Designing a nanobody against a Flavobacteriaceae DUF4168 protein

The target, from a DUF4168 domain-containing protein of Flavobacteriaceae: MKNFFLITFLCVGFSIFGQNEPPKMPKYVAKNAAGIFFYNIVEATEKVKFKSSEKDVIPVFTKELKNYNSIIKKISFLNTPKLMEVELTINSMGEQIYKNQDLADRVKGMITEVVLPVRDSVLKKEEALNKKLETILSKRSFKRWIRYQNKQKEKLIPEQPQNNQNRATNNSMMMRRNRMGMGGRRF

The starting binder, a 125-residue nanobody: EVQLVESGGGLVQPGGSLRLSCAASGVTSDNDEFGWFRQAPGKGREFVATHLYRRKSWRTNYADSVKGRFTISRDNAGNSVYLQMNSLRAEDTAVYYCLFIQSKRGAGGGTTFYWGQGTQVTVSS

The site was a mostly helical stretch of the target from Glu85 to Val114, mixing hydrophobic residues (Leu88, Met93, Leu103, Met110) with charged ones (Asp102, Arg106, Glu113). Numbering runs sequentially along each chain rather than following an antibody scheme. Each mutant was made from the best design so far, the incumbent, and compared with it. All structures and binding effects here are computed estimates that would need confirming at the bench.

1. Gly110Ala added a methyl group in the binder's CDR3, where glycine had no steady target contact. Against the incumbent, the prediction was a likely tie on binding. Alanine found no steady contact either, and the starting design stayed.

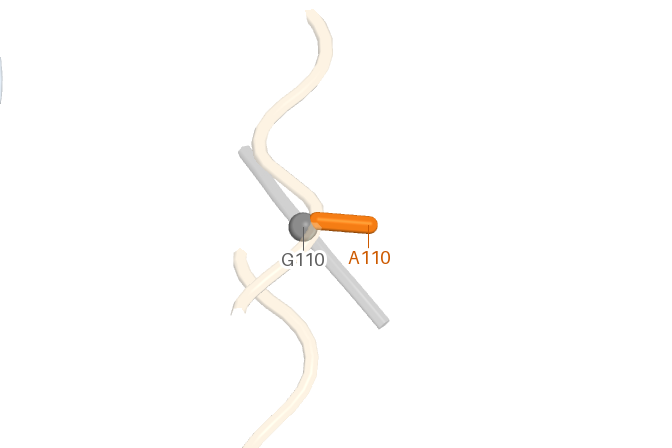
Gly110Ala, with the old residue gray and the new orange; target residues, blue when drawn, are too distant to appear. The close-ups each come from a single predicted structure, whose polar contacts are dashed; some don't hold up in repeat predictions, and the text doesn't count them.

2. Ile101Thr replaced a CDR3 isoleucine that grazed target Arg106 and Met110. The prediction suggested a less potent binder. Threonine hydrogen-bonded to Arg106, but binder Phe37 and Phe113 lost packing on target Met93 and Thr89, respectively. The polar bond probably did not repay the lost hydrophobic bulk.

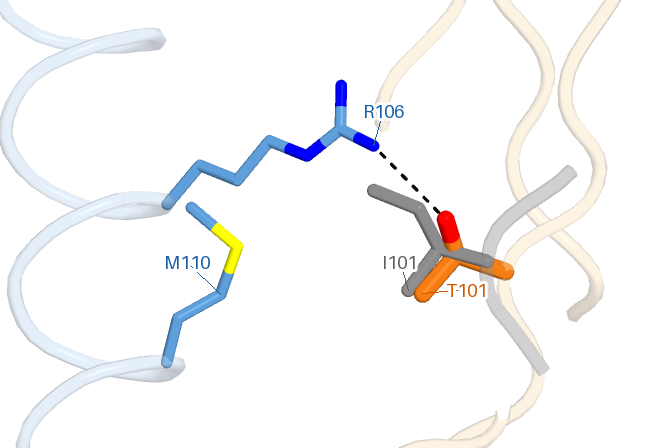
Ile101Thr beside target Arg106 and Met110.

3. Leu52Phe enlarged a CDR2 residue that rested against target Arg106. This mutant was predicted to bind about as strongly as the incumbent and was not kept. The ring also reached target Asp102, while binder Phe37 lost target Met93, so gains and losses may have cancelled.

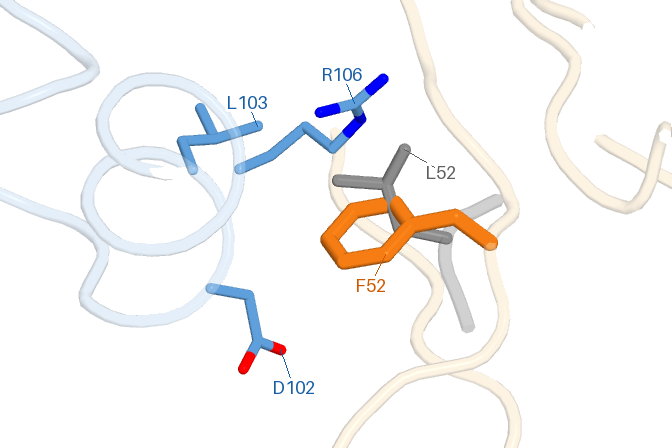
Leu52Phe with target Asp102, Leu103 and Arg106.

4. Ser103Gly removed a CDR3 side chain that brushed target Arg106 and Glu113. It made computed binding essentially no different, and serine stayed. Glycine had no steady contact, suggesting that serine's light touches contributed little.

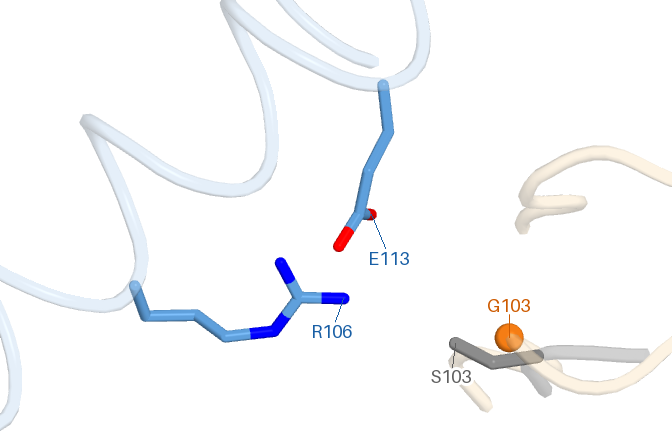
Ser103Gly near target Arg106 and Glu113.

5. Ile101Leu moved the branch point of the binder side chain that skimmed target Arg106 and Met110. Predicted binding improved, and this mutant became the incumbent. Leucine touched the same pair just as lightly, so the contacts did not explain the gain.

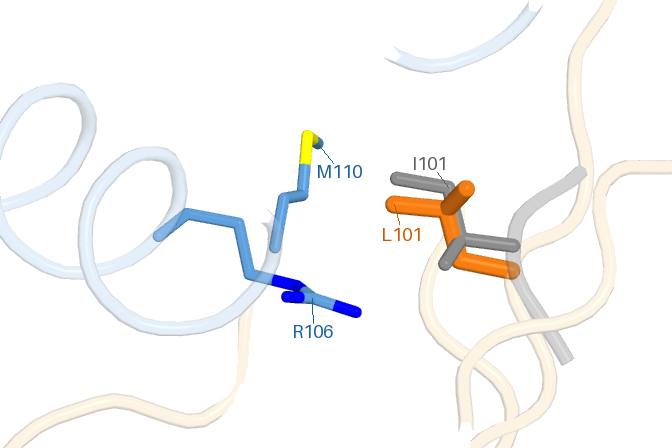
Ile101Leu beside target Arg106 and Met110.

6. Leu52Phe, now on the Leu101 background, replaced the leucine lying against target Arg106. According to the prediction, it made the binder worse at holding the target. The ring settled on target Asp102 instead, and binder Arg45 lost a backbone hydrogen bond to target Ser92. The extra bulk may have disturbed how the framework sat.

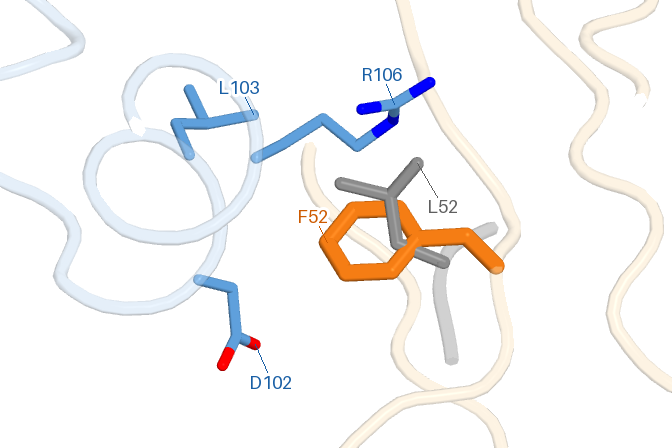
Leu52Phe among target Asp102, Leu103 and Arg106.

7. Gly109Asp put a negative charge in the binder's CDR3, where glycine had grazed target Glu113. It was a likely win on predicted binding and was carried forward. Aspartate only brushed target Thr112, but binder Leu52 gained packing on target Asp102 and Leu103, and binder Tyr53 a backbone hydrogen bond to target Arg106. Some framework contacts were lost. The benefit was probably indirect, through a resettled interface.

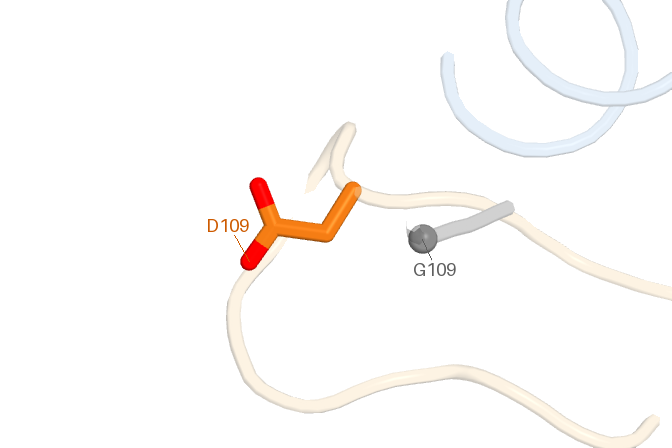
Gly109Asp, with the old binder laid onto the new pose and no target residue near enough to draw.

8. Leu52Phe, with binder Asp109 in place, replaced a leucine now nestled against target Asp102 and Leu103. The modelled binder came out less potent. The pose shifted, and the ring met target Met93, Leu103, Arg106 and Met110. Binder Tyr53 lost its hydrogen bond, and binder Arg54 its salt bridge to target Asp102. Broader packing apparently could not replace those polar links.

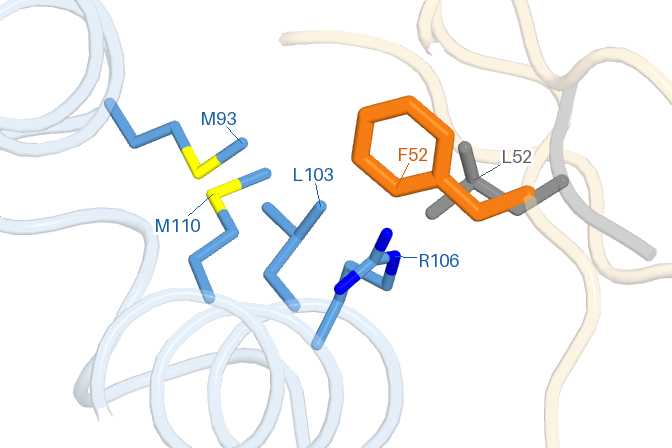
Leu52Phe with target Met93, Leu103, Arg106 and Met110, the old binder laid onto the new pose.

9. Glu33Arg, Arg59Thr and Gly108Leu came together. Binder Glu33 had formed a salt bridge with target Arg106, Arg59 had skimmed target Asp102, and Gly108 had made a backbone hydrogen bond to target Thr112. The mutant was predicted to bind far less strongly than the incumbent, and no reliable pose emerged. Arginine facing Arg106 plausibly caused repulsion, although no single substitution could be blamed.

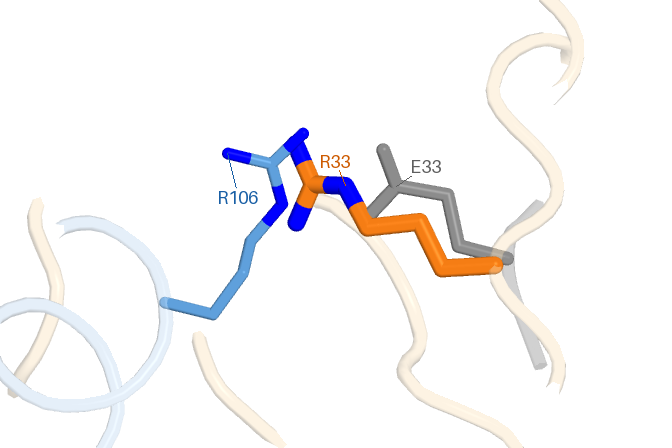
Glu33Arg near target Arg106, with the mutant laid onto the earlier pose.

10. Leu52Met, Leu99Ala and Phe113Ser altered three hydrophobic binder residues. Leu52 had rested on target Asp102 and Leu103, Leu99 on target Thr89, and Phe113 on target Glu85, Val86, Thr89 and Met110. Together they made predicted binding much weaker. The binder could not be placed with confidence, perhaps because shrinking two side chains hollowed out the interface.

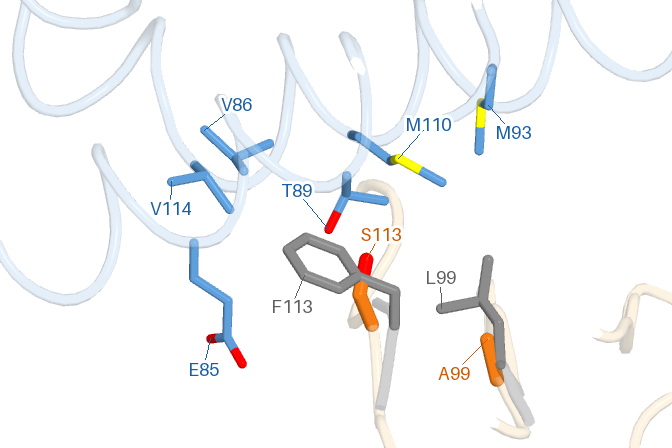
Phe113Ser and Leu99Ala laid onto the earlier pose, with target Glu85, Val86, Thr89, Met93, Met110 and Val114.

11. Asp32Asn neutralized a CDR1 residue with no lasting target contact. Predicted binding was roughly unchanged, and the incumbent stayed. Asparagine made no steady contact either, so this charge seemed to matter little.

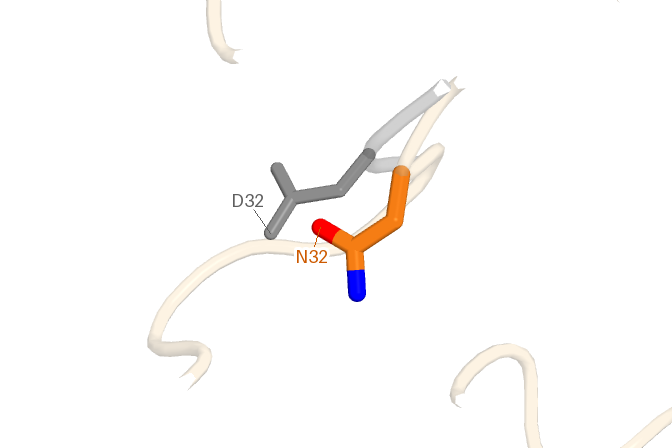
Asp32Asn, with no target residue close enough to draw.

12. Gly110Ala changed a binder glycine that by now lightly touched target Gly109, Thr112 and Glu113. According to the prediction, it left the binder far worse at holding the target. Alanine only grazed target Arg106. Binder Thr111 lost its backbone hydrogen bond to target Gly109, and binder Leu99 and Leu101 lost packing. A methyl tolerated when this position had no steady contact apparently no longer fit.

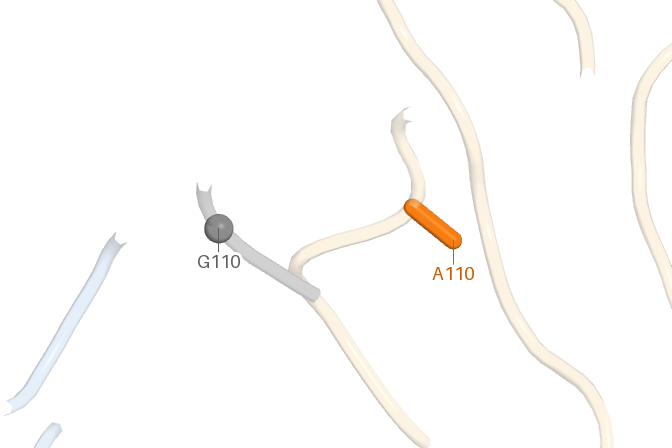
Gly110Ala, with the old binder laid onto the new pose and no target residue within drawing range.

13. Arg54Ser, Ser103Arg and Thr111Val were combined. Binder Arg54 had formed a salt bridge with target Asp102, Ser103 had brushed target Arg106, and Thr111 had lain against target Gly109 and Met110, with a backbone hydrogen bond to the former. The trio likely won on predicted binding and became the incumbent. Ser54 hydrogen-bonded to Asp102 while binder Arg55 took over the salt bridge. Val111 kept threonine's contacts and added Arg106, against which Arg103 also packed despite their like charges. Binder Lys104 gained packing on target Glu113. Any of these changes could have contributed.

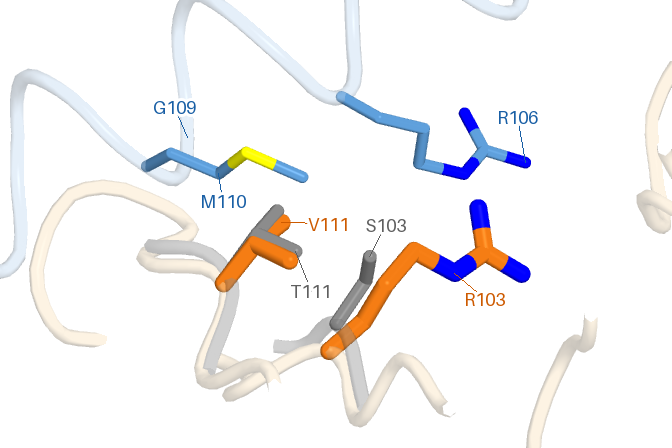
Thr111Val and Ser103Arg with target Arg106, Gly109 and Met110.

14. Tyr53Asp, Ser54Arg and Arg103Glu changed the charge of two binder loops. Tyr53 had made a backbone hydrogen bond to target Arg106, Ser54 had bonded to target Asp102, and Arg103 had leaned on Arg106. The prediction pointed to a far less potent binder, with no trustworthy pose. Placing opposite charges near Asp102 and Arg106 was apparently not enough, though the three effects could not be separated.

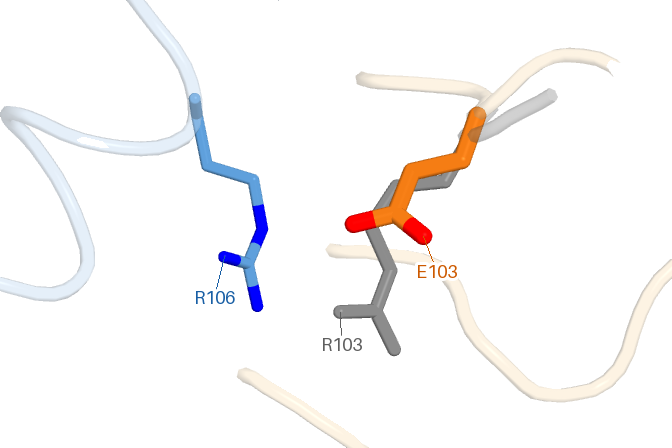
Arg103Glu near target Arg106, with the mutant laid onto the earlier pose.

15. Arg103Gln removed the binder's positive charge lying against target Arg106. The mutant was computed to bind far less strongly than the incumbent. Glutamine only skimmed target Arg106 and Glu113, binder Lys104 lost its salt bridge to Glu113, and binder Tyr53 lost its backbone bond. Arginine's long side chain probably offered packing and loop support that outweighed any repulsion.

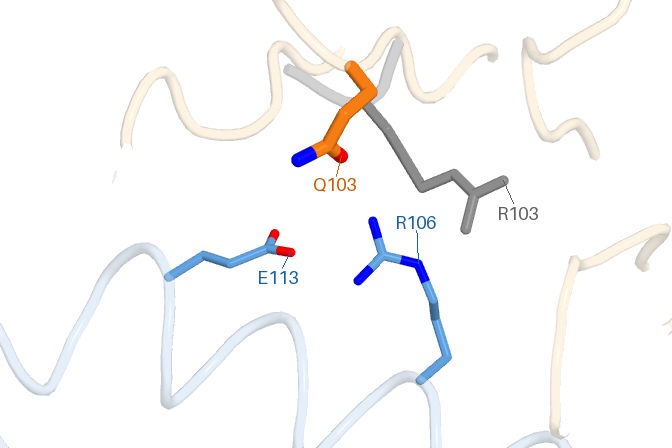
Arg103Gln with target Arg106 and Glu113, the old binder laid onto the new pose.

16. Glu33Leu replaced the CDR1 glutamate that packed against target Arg106 and paired with its charge. It made predicted binding weaker. Leucine just grazed target Leu103, and binder Arg55 also lost its salt bridge to target Asp102. This position seemed to need an acidic partner for Arg106.

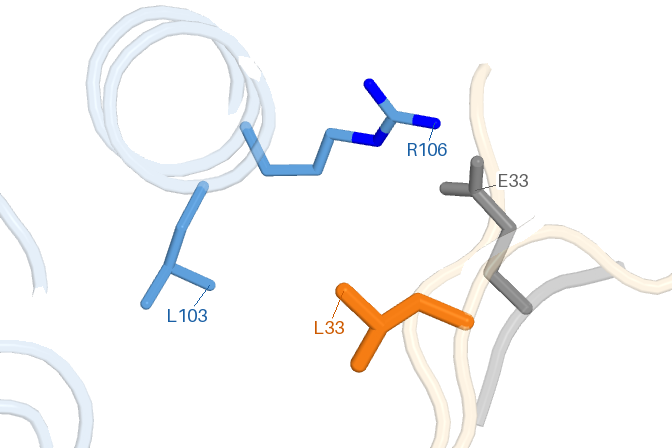
Glu33Leu with target Leu103 and Arg106.

17. Gly110Pro replaced the binder glycine lightly touching target Gly109, Thr112 and Glu113. Predicted binding was sharply reduced. Proline pressed against Thr112 and Glu113, while binder Lys104 lost its packing on Glu113. As with alanine in mutant 12, the loop in this setting may have needed glycine's small size or backbone freedom.

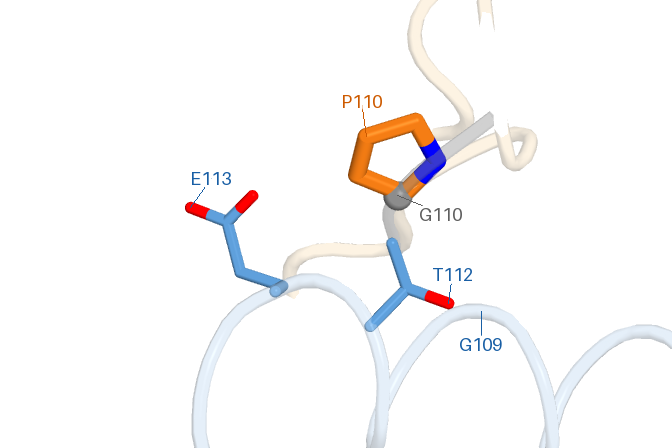
Gly110Pro beside target Gly109, Thr112 and Glu113.

The best design overall was mutant 13, carrying Arg54Ser, Ile101Leu, Ser103Arg, Gly109Asp and Thr111Val. It was predicted to bind far better than the start, with a confidently modelled interface.

Its sequence: EVQLVESGGGLVQPGGSLRLSCAASGVTSDNDEFGWFRQAPGKGREFVATHLYSRKSWRTNYADSVKGRFTISRDNAGNSVYLQMNSLRAEDTAVYYCLFLQRKRGAGDGVTFYWGQGTQVTVSS

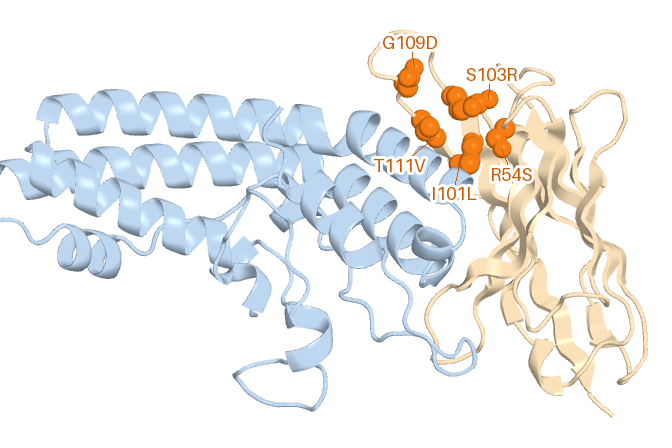
The final complex, with the target pale blue, the binder pale orange and side chains that differ from the start as orange spheres.

The predictions favored a binder that surrounded target Arg106, with an acidic Glu33 for the salt bridge and Leu101, Arg103 and Val111 for packing. On either side, binder Ser54 and Arg55 engaged target Asp102, and binder Lys104 paired with target Glu113. Binder Asp109 was favored despite little direct contact, while Ser54 and Val111 were never tested alone. Binder Phe37, Arg45, Phe47, Leu99, Phe113 and Trp115, mostly large and hydrophobic, covered the target from Glu85 to Gln96.

The predictions disfavored losing the acid at binder position 33, threonine at 101, glutamine in place of Arg103, and a combination that shrank Leu99 and Phe113. As the design improved, they also preferred leucine over phenylalanine at 52 and glycine at 110, so a substitution tolerated in one background needed testing again in the next.